# Nanobody mutations against a Microviridae nonstructural protein

Target, a nonstructural protein from Microviridae sp.: MKYNMFSIYDEKAKAYLPPFILPETGMAIRTFSDCINSRDHQFSKHPQDYTLFKIANFNDDNGHIDQEHQPIGNGIEYKNPEQEQYDEPQT

Starting nanobody, numbered sequentially along the chain: EVQLVESGGGVVQPGGSLRLSCVASRISVSRNSMAWYRQTPGNQRDWLATILRSGRQYYADSVKGRFTVSRDNAKNTVYLQMNSLRPEDTALYYCRDPTQEYWGQGTLVTVSS

This is the structural model for those sequences.
Amino acid sequence: MKYNMFSIYDEKAKAYLPPFILPETGMAIRTFSDCINSRDHQFSKHPQDYTLFKIANFNDDNGHIDQEHQPIGNGIEYKNPEQEQYDEPQT
Amino acid sequence: EVQLVESGGGVVQPGGSLRLSCVASRISVSRNSMAWYRQTPGNQRDWLATILRSGRQYYADSVKGRFTVSRDNAKNTVYLQMNSLRPEDTALYYCRDPTQEYWGQGTLVTVSS
């Protein structure tokens, strides 16, 4: 069976956050979207700065990791417009 | 019943250019992320470039500076402009939404002298 490995790329820091493993890409998207739309999460403050990547496959039959670097989506794509009014910066 | 049809492949000399097209049906290229991949015989498909729904573009290091992904929302089409082609770019090229499991037939690019 192959599992998917993901990471969040911080576009400002130009660095990948610690990776995580989930069975499906849809689960990673949902988790990332929840973080983007959570008012207490750092991702929600600057959603455009965070990009979900798939970074590898893990094969549990032989323990091999196959690198695969591909972007899945940027945080701005998952931000709910109606929730953006909370804690807006003042001009 | 999403359909993605790749075209524009052909034979080109090293240093040449090609533009690949991916015409989408029943999916909007402006509302979905779209990506290009390539495959050589006996190998897994390699990711090359992605244009996200936001318009952000990402490239694999092997093609950065040579390939450009773009889209035409009016034609519901995604493009891959390939410049400075090398023999190692010879492959079958595919487009798709990275969150879908569907692969089309692809379009063949051959770079040889």

All structures and binding effects here are computed, not measured, and may be mistaken.

## Round 1: S33L/T50P/L52Y/S54V

What does S33L/T50P/L52Y/S54V do to affinity for the target?

Prediction: It lowers it. In the starting binder, CDR1 Ser33 grazes target Ile72 and Glu77. In CDR2, Thr50 rests on target Pro71, Leu52 lies against Gly73 and Asn74, and Ser54 hydrogen-bonds to Glu77. The variant has no reliable placement, so no single mutation can be blamed. The starting design remains the parent sequence.

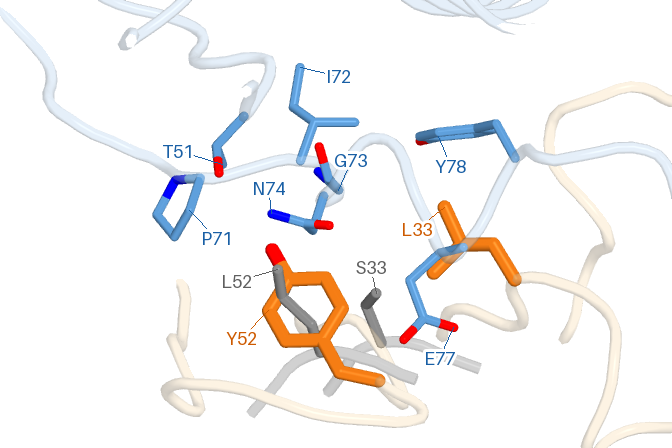
L52Y and S33L near target Pro71, Ile72, Gly73, Asn74 and Glu77, with old side chains gray, new ones orange and target residues blue. Here and below, any dashes link polar atoms that lie close in one sampled model; the text counts only contacts that most of the models share.

## Round 2: N32T/P98A/T99H/E101D

Would you expect N32T/P98A/T99H/E101D to loosen the binder's hold?

Prediction: No, it tightens it greatly. In CDR3, Pro98 only brushes target Pro71, whereas Ala98 sits against Gln70. Thr99 hardly reaches target Ile29 and Ile72, while His99 packs against both and hydrogen-bonds to the Ile72 backbone. Asp101 comes just within reach of target Lys54, and CDR1 position 32 makes no lasting contact before or after.

Elsewhere, binder Arg96 gains a salt bridge to target Glu68 while approaching the like-charged Lys54. Target Gln70 gains a hydrogen bond from binder Thr50 and loses its packing with Trp47. Histidine's flat ring and polar nitrogens seem well matched to nonpolar side chains beside an exposed backbone, but the four mutations share the credit. All enter the parent sequence.

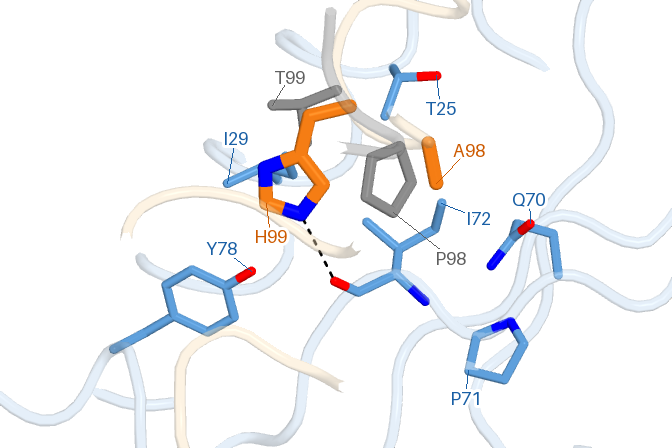
T99H and P98A beside target Ile29, Gln70, Pro71 and Ile72.

## Round 3: R53Y/Y58H/R96E/D101R

I'm thinking about R53Y/Y58H/R96E/D101R. Is it worth it?

Prediction: Probably not; binding falls sharply. The parent's Arg53 hydrogen-bonds to the backbone of target Glu77. Its Tyr58, also in CDR2, hydrogen-bonds to target Glu11 and Thr51 and packs against Phe53 and Pro71. The variant cannot be placed with confidence. Glu96 may be repelled by target Glu68, and Arg101 by Lys54, but neither charge reversal is tested alone.

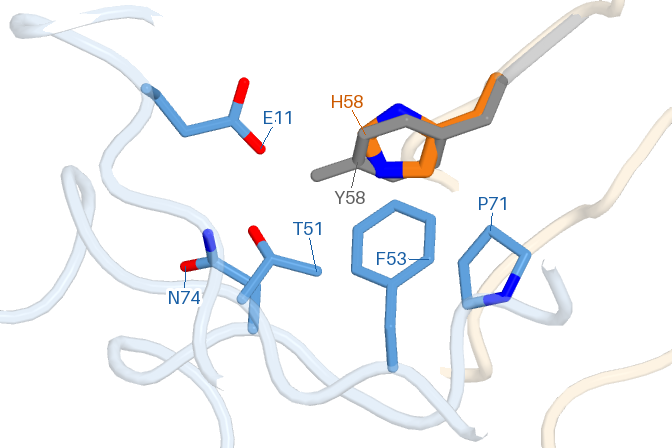
Y58H, laid onto the parent's pose, with target Glu11, Thr51, Phe53 and Pro71.

## Round 4: A35P

How does A35P look for binding?

Prediction: Very poor; binding deteriorates badly. Alanine and proline at this CDR1 position both just skim target Gln70, and binder Ala98 loses its packing on that residue. So small a contact change hardly explains the result. Proline, which has no backbone NH, may disturb the nanobody's own strand.

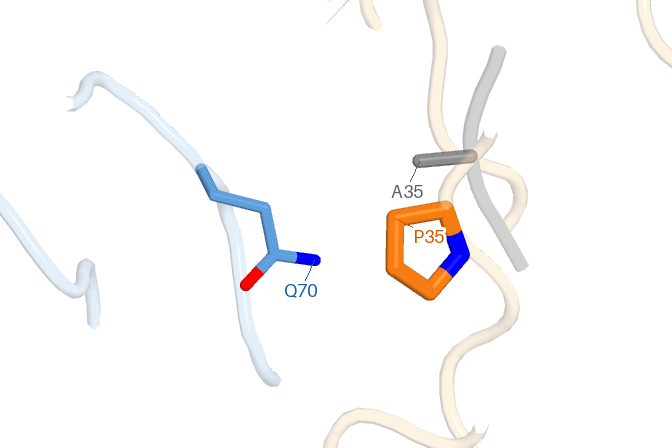
A35P next to target Gln70.

## Round 5: Y58R

What does Y58R do to affinity?

Prediction: It lowers it substantially. Arg58 forms a salt bridge with target Glu11 and still touches Pro71, but loses tyrosine's hydrogen bond to Thr51 and packing on Phe53. Binder Tyr37 gains a hydrogen bond to target Glu68, while Arg96 loses its bond to Gln70. A charge pair apparently cannot replace a ring and hydroxyl that serve both the nonpolar and polar parts of this patch.

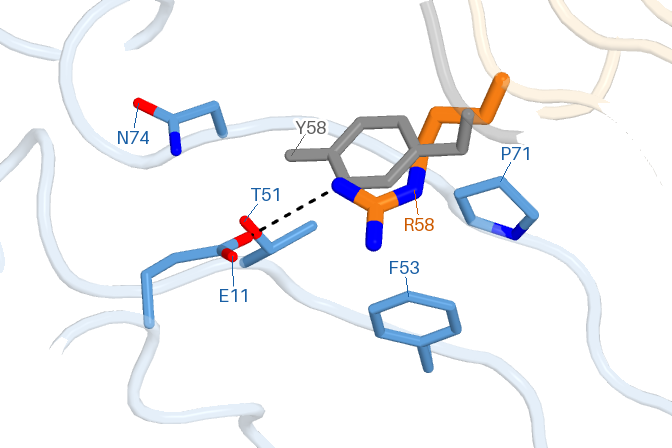
Y58R among target Glu11, Thr51, Phe53 and Pro71.

## Round 6: S33N/Y58L/H99Y/D101Q

Would you expect S33N/Y58L/H99Y/D101Q to weaken the binder's grip?

Prediction: Yes, considerably, and the binder takes a different pose. Binder residue 33 leaves target Ile72 to hydrogen-bond with the backbone of Glu77 and Lys79. Leu58 lies against target Ile76 and Gln90, having lost all of tyrosine's partners. Tyr99 keeps target Ile29 but trades Ile72 for Tyr78, and Gln101 meets Thr25. These new contacts seem a poor substitute for the old arrangement.

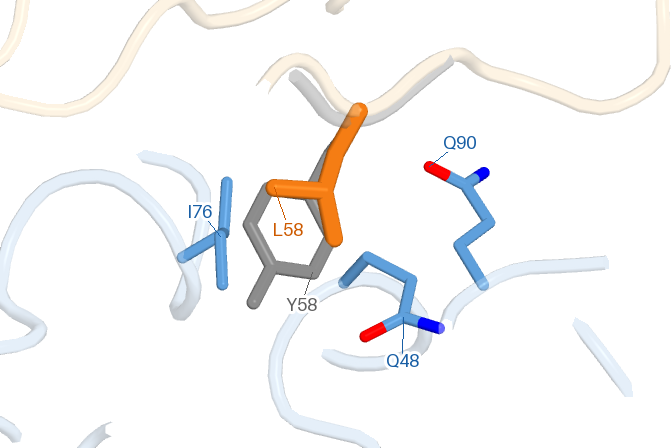
Y58L with target Gln48, Ile76 and Gln90, the parent laid onto the variant's pose.

## Round 7: R96N

Is R96N worth making?

Prediction: Probably not; binding falls. In CDR3, Asn96 keeps the hydrogen bond to target Gln70 and removes the like-charge approach to Lys54. However, the salt bridge to Glu68 disappears, as does binder Thr50's bond to Gln70. Arginine's attraction to Glu68 appears to be worth more than any repulsion from Lys54 costs.

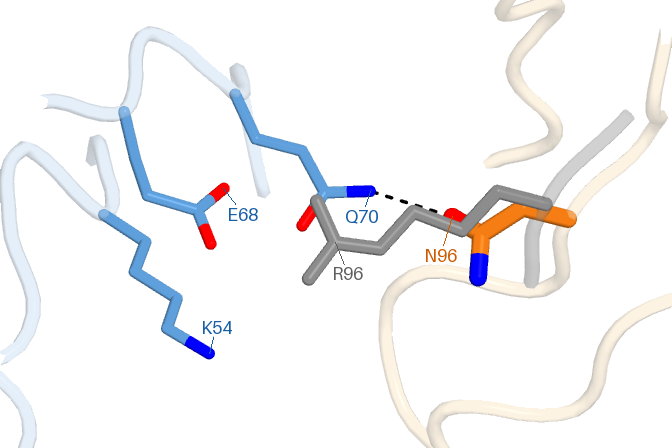
R96N near target Lys54, Glu68 and Gln70.

## Round 8: R96T

How does R96T look for binding?

Prediction: Poor; binding deteriorates severely. No dependable pose emerges, so the new contacts are unknown. Threonine cannot form arginine's salt bridge with target Glu68, and its short, branched side chain may also miss Gln70, which asparagine still reaches.

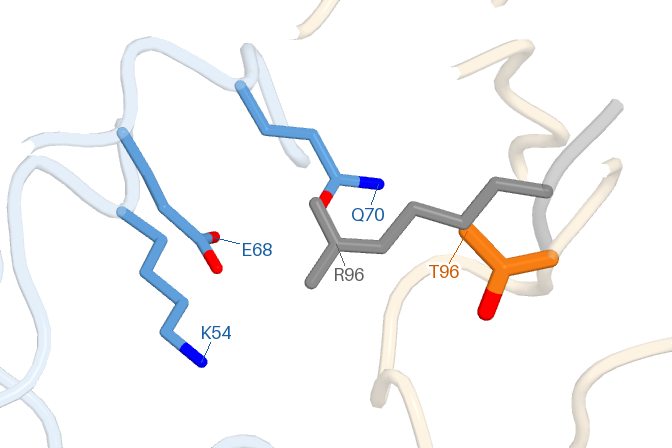
R96T with target Lys54, Glu68 and Gln70.

## Round 9: L52V/R53N/S54Q/Y58T

What happens to affinity with L52V/R53N/S54Q/Y58T?

Prediction: It drops steeply, and the binder docks differently. The parent's Leu52 covers the target strand from Pro71 to Asn74 and reaches Glu77, whereas Val52 only grazes Ile76. Binder residues 53 and 54 give up their hydrogen bonds to target Glu77 and move toward Pro81, while Thr58 lands on Gln48. Changing so much of CDR2 probably removes what holds it on the strand.

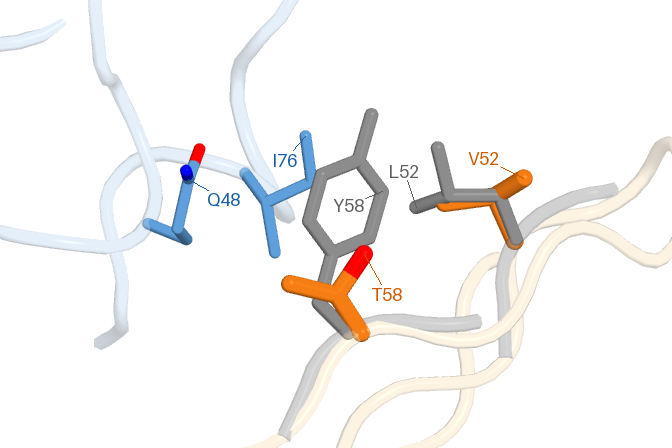
Y58T and L52V with target Gln48 and Ile76, the parent laid onto the variant's pose.

## Round 10: S33A

Would you expect S33A to loosen the binder's hold?

Prediction: No, it tightens it. Binder Ser33 packs against target Ile72 and hydrogen-bonds to its backbone, and Ala33 keeps only the packing. The contacts alone do not explain the gain. A methyl group may suit this nonpolar neighbor better than a hydroxyl, which must shed water to bind. S33A joins the parent sequence.

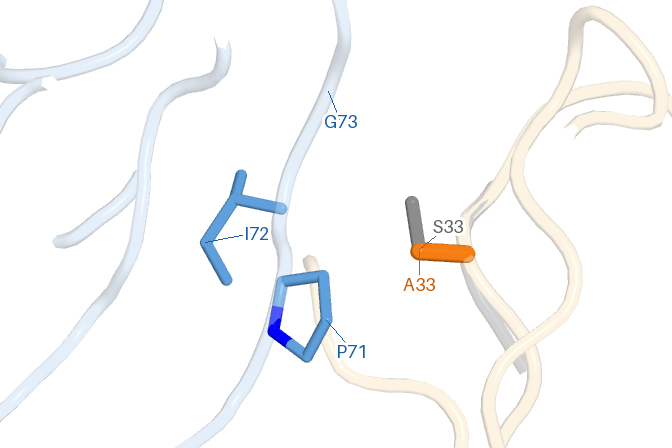
S33A beside target Pro71, Ile72 and Gly73.

## Round 11: T50Y

I'm considering T50Y. Is it worthwhile?

Prediction: Probably not; a large loss of binding is expected. Binder Thr50 hydrogen-bonds to target Gln70 while resting on Pro71, and with tyrosine the complex has no convincing pose. The ring is probably too bulky for a position so close to the target strand.

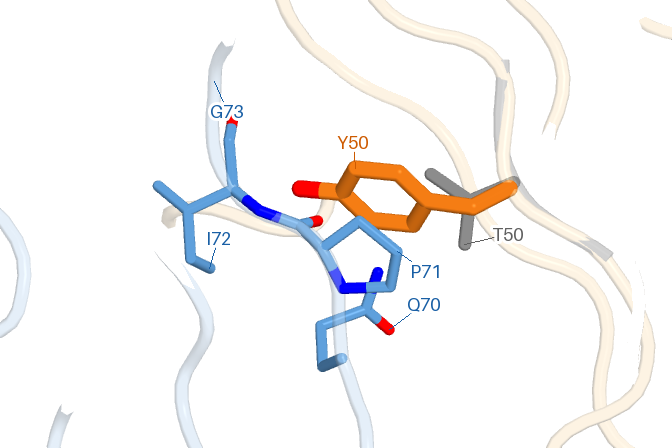
T50Y, laid onto the parent's pose, with target Gln70, Pro71, Ile72 and Gly73.

## Round 12: R56P

What is the outlook for binding with R56P?

Prediction: Poor; binding declines markedly. Arg56 in CDR2 lies against target Asn74, whereas Pro56 makes no lasting contact. That is one lost contact for a large effect, so proline's rigid backbone may also strain the loop that carries binder Leu52 and Tyr58.

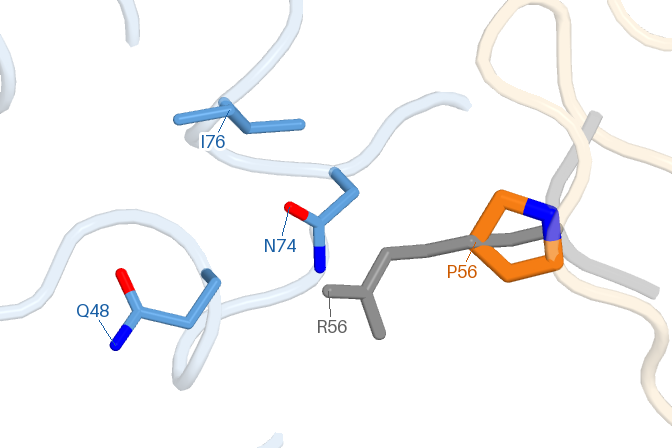
R56P near target Gln48, Asn74 and Ile76.

## Round 13: L52S

What does L52S do to affinity?

Prediction: It lowers it greatly. Binder Leu52 spans target Pro71, Ile72, Gly73 and Asn74, and the serine variant cannot be positioned reliably. Gly73 has no side chain, leaving a shallow surface that leucine can cover. Serine is probably too small and polar to do the same.

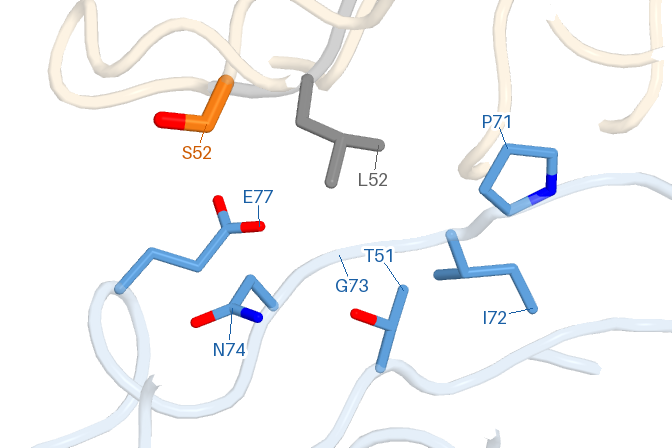
L52S with target Pro71, Ile72, Gly73 and Asn74.

## Round 14: R53Q/S54I/Y58F/Q100N

Would you expect R53Q/S54I/Y58F/Q100N to loosen the binder's hold?

Prediction: Yes, by a wide margin. Gln53 and Ile54 still touch target Glu77, and Ile54 adds Asn74 and Ile76, but both hydrogen bonds to Glu77 vanish. Phe58 keeps the packing on target Phe53 and Pro71 without the bonds to Glu11 and Thr51. Binder Arg56 leaves target Asn74, and CDR3 position 100 has no steady contact either way. Since most packing survives, the hydrogen bonds probably matter as a group.

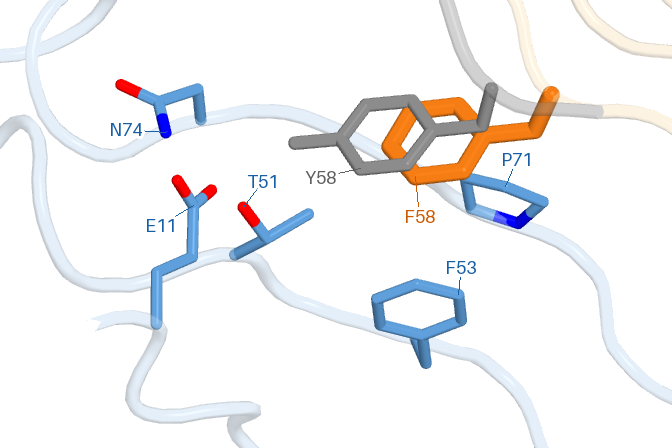
Y58F among target Glu11, Thr51, Phe53 and Pro71.

## Round 15: L52Y

Would L52Y by itself be worth making?

Prediction: Probably not; binding falls a long way. Leucine's fit over target Pro71 through Asn74 gives way to a complex with no trustworthy pose. Taken with L52S, this suggests that the site needs a medium-sized nonpolar side chain, with serine too small and tyrosine too large.

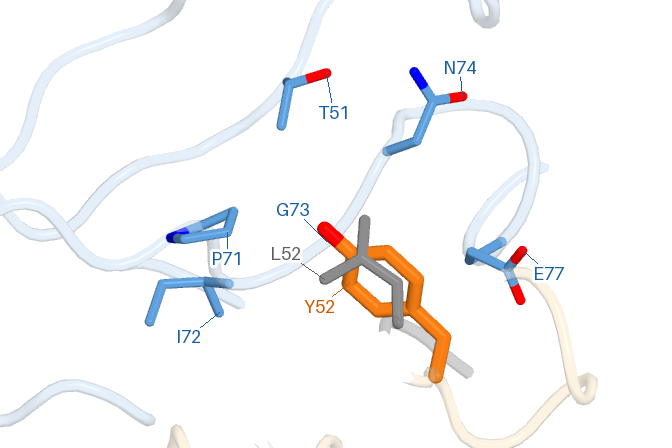
L52Y with target Pro71, Ile72, Gly73 and Asn74.

## Round 16: L52N/S54T/Y58S/R96M

How does L52N/S54T/Y58S/R96M look for binding?

Prediction: Very poor, and the binder's placement is uncertain. Asn52 puts a polar group where leucine covered the target strand, Ser58 lacks the ring that met target Phe53, and Met96 has no charge for Glu68. Thr54 keeps a hydroxyl, but whether it reaches target Glu77 is unknown. Several losses probably add up.

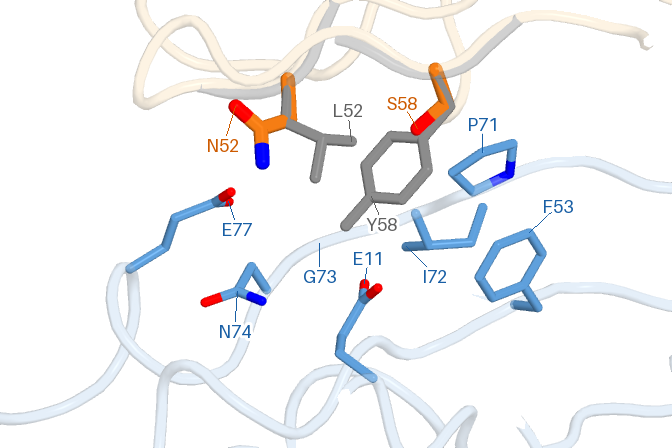
L52N and Y58S, laid onto the parent's pose, with target Glu11, Phe53, Pro71 and Gly73.

## Round 17: R96Y

What effect does R96Y have on affinity?

Prediction: It lowers it. Tyr96 packs against target Gln70, but has neither arginine's hydrogen bond to it nor the salt bridge to Glu68. Like asparagine, tyrosine costs less than threonine, perhaps because both keep some contact with Gln70.

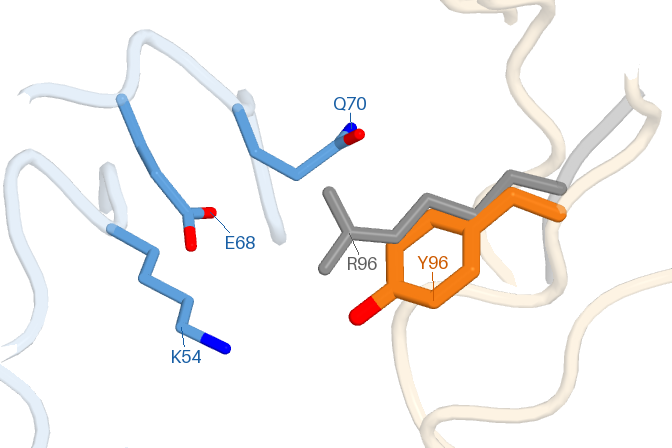
R96Y near target Lys54, Glu68 and Gln70.

## Round 18: L52G/R56N/R96K/H99K

Would you expect L52G/R56N/R96K/H99K to weaken the binder's grip?

Prediction: Yes, greatly, and the pose shifts. Gly52 loses the target strand and merely brushes Glu77, which Asn56 now contacts in place of Asn74. Lys96 keeps a positive charge yet misses target Glu68 and only skims Gln70. Lys99 stays on target Ile29 but exchanges Ile72 for Gly26.

Binder Tyr37, Trp47 and Arg53 pick up contacts with target Glu68, Gln70 and Glu77, respectively, while Thr50 and Tyr58 lose their hydrogen bonds. The damage thus extends beyond the mutated positions, probably through the shift.

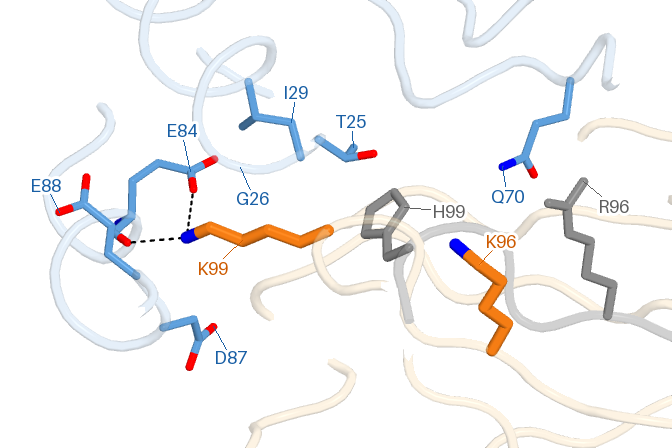
H99K and R96K with target Gly26, Ile29 and Gln70.

## Round 19: L52H/S54R/Y58H/H99W

I'm thinking about L52H/S54R/Y58H/H99W. Is it worth it?

Prediction: Probably not; binding falls heavily, and the binder adopts another pose. His52 moves off the target strand to Ile76, Pro81 and the Lys79 backbone. Arg54 leaves target Glu77 for Pro81 and Tyr86, and His58 trades tyrosine's partners for Gln48 and Ile76. Trp99 keeps target Ile29 but swaps Ile72 for Tyr78. As in rounds 6 and 9, drifting toward Ile76 seems not to repay the contacts left behind.

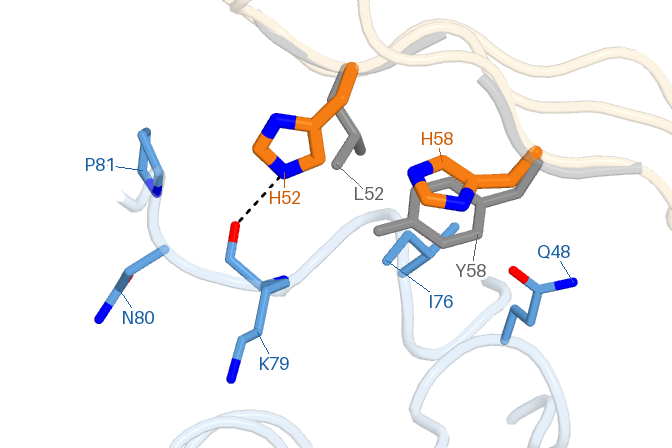
L52H and Y58H with target Gln48, Ile76, Lys79 and Pro81, the parent laid onto the variant's pose.

## The resulting design

The best design comes from round 10 and carries N32T/S33A/P98A/T99H/E101D. It is predicted to bind far better than the starting nanobody, with moderate confidence in the modelled interface.

Its sequence: EVQLVESGGGVVQPGGSLRLSCVASRISVSRTAMAWYRQTPGNQRDWLATILRSGRQYYADSVKGRFTVSRDNAKNTVYLQMNSLRPEDTALYYCRDAHQDYWGQGTLVTVSS

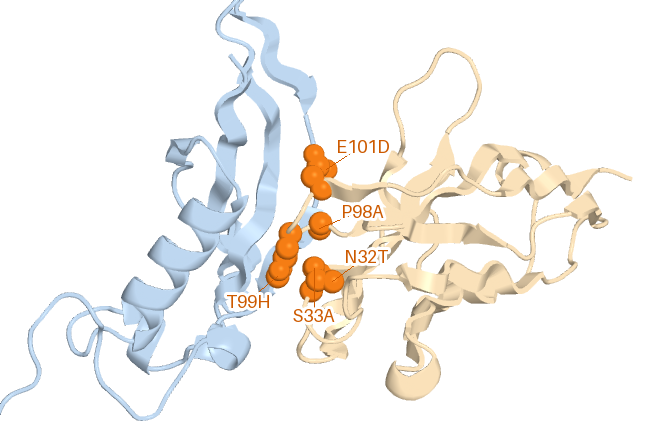
The whole final complex, with the target pale blue, the binder pale orange and side chains that differ from the start as orange spheres.

## What does this target want from a binder?

The predictions favor close coverage of the target strand from Gln70 to Asn74. On the binder, that means a medium-sized nonpolar Leu52 across the strand, a compact Thr50 bonding to Gln70, and a small Ala33 against Ile72. Framework Tyr37 meets target Gln70, framework Trp47 meets His69 and Pro71, and Arg56 rests on Asn74.

Around the strand, they favor side chains that combine packing with polar bonds. Binder Tyr58 offers a ring to target Phe53 and Pro71 and a hydroxyl to Glu11 and Thr51, while Arg96 links Glu68 and Gln70. Binder Arg53 and Ser54 hydrogen-bond to target Glu77, His99 bridges Ile29 and Ile72, and Ala98 sits on Gln70, though these four are only ever changed in combinations.

The predictions argue against proline at binder positions 35 and 56, a bulky ring at 50 or 52, a small polar residue at 52, arginine at 58, and uncharged replacements for Arg96. They also disfavor rewriting several CDR2 contacts at once, since every such variant is predicted to bind less well.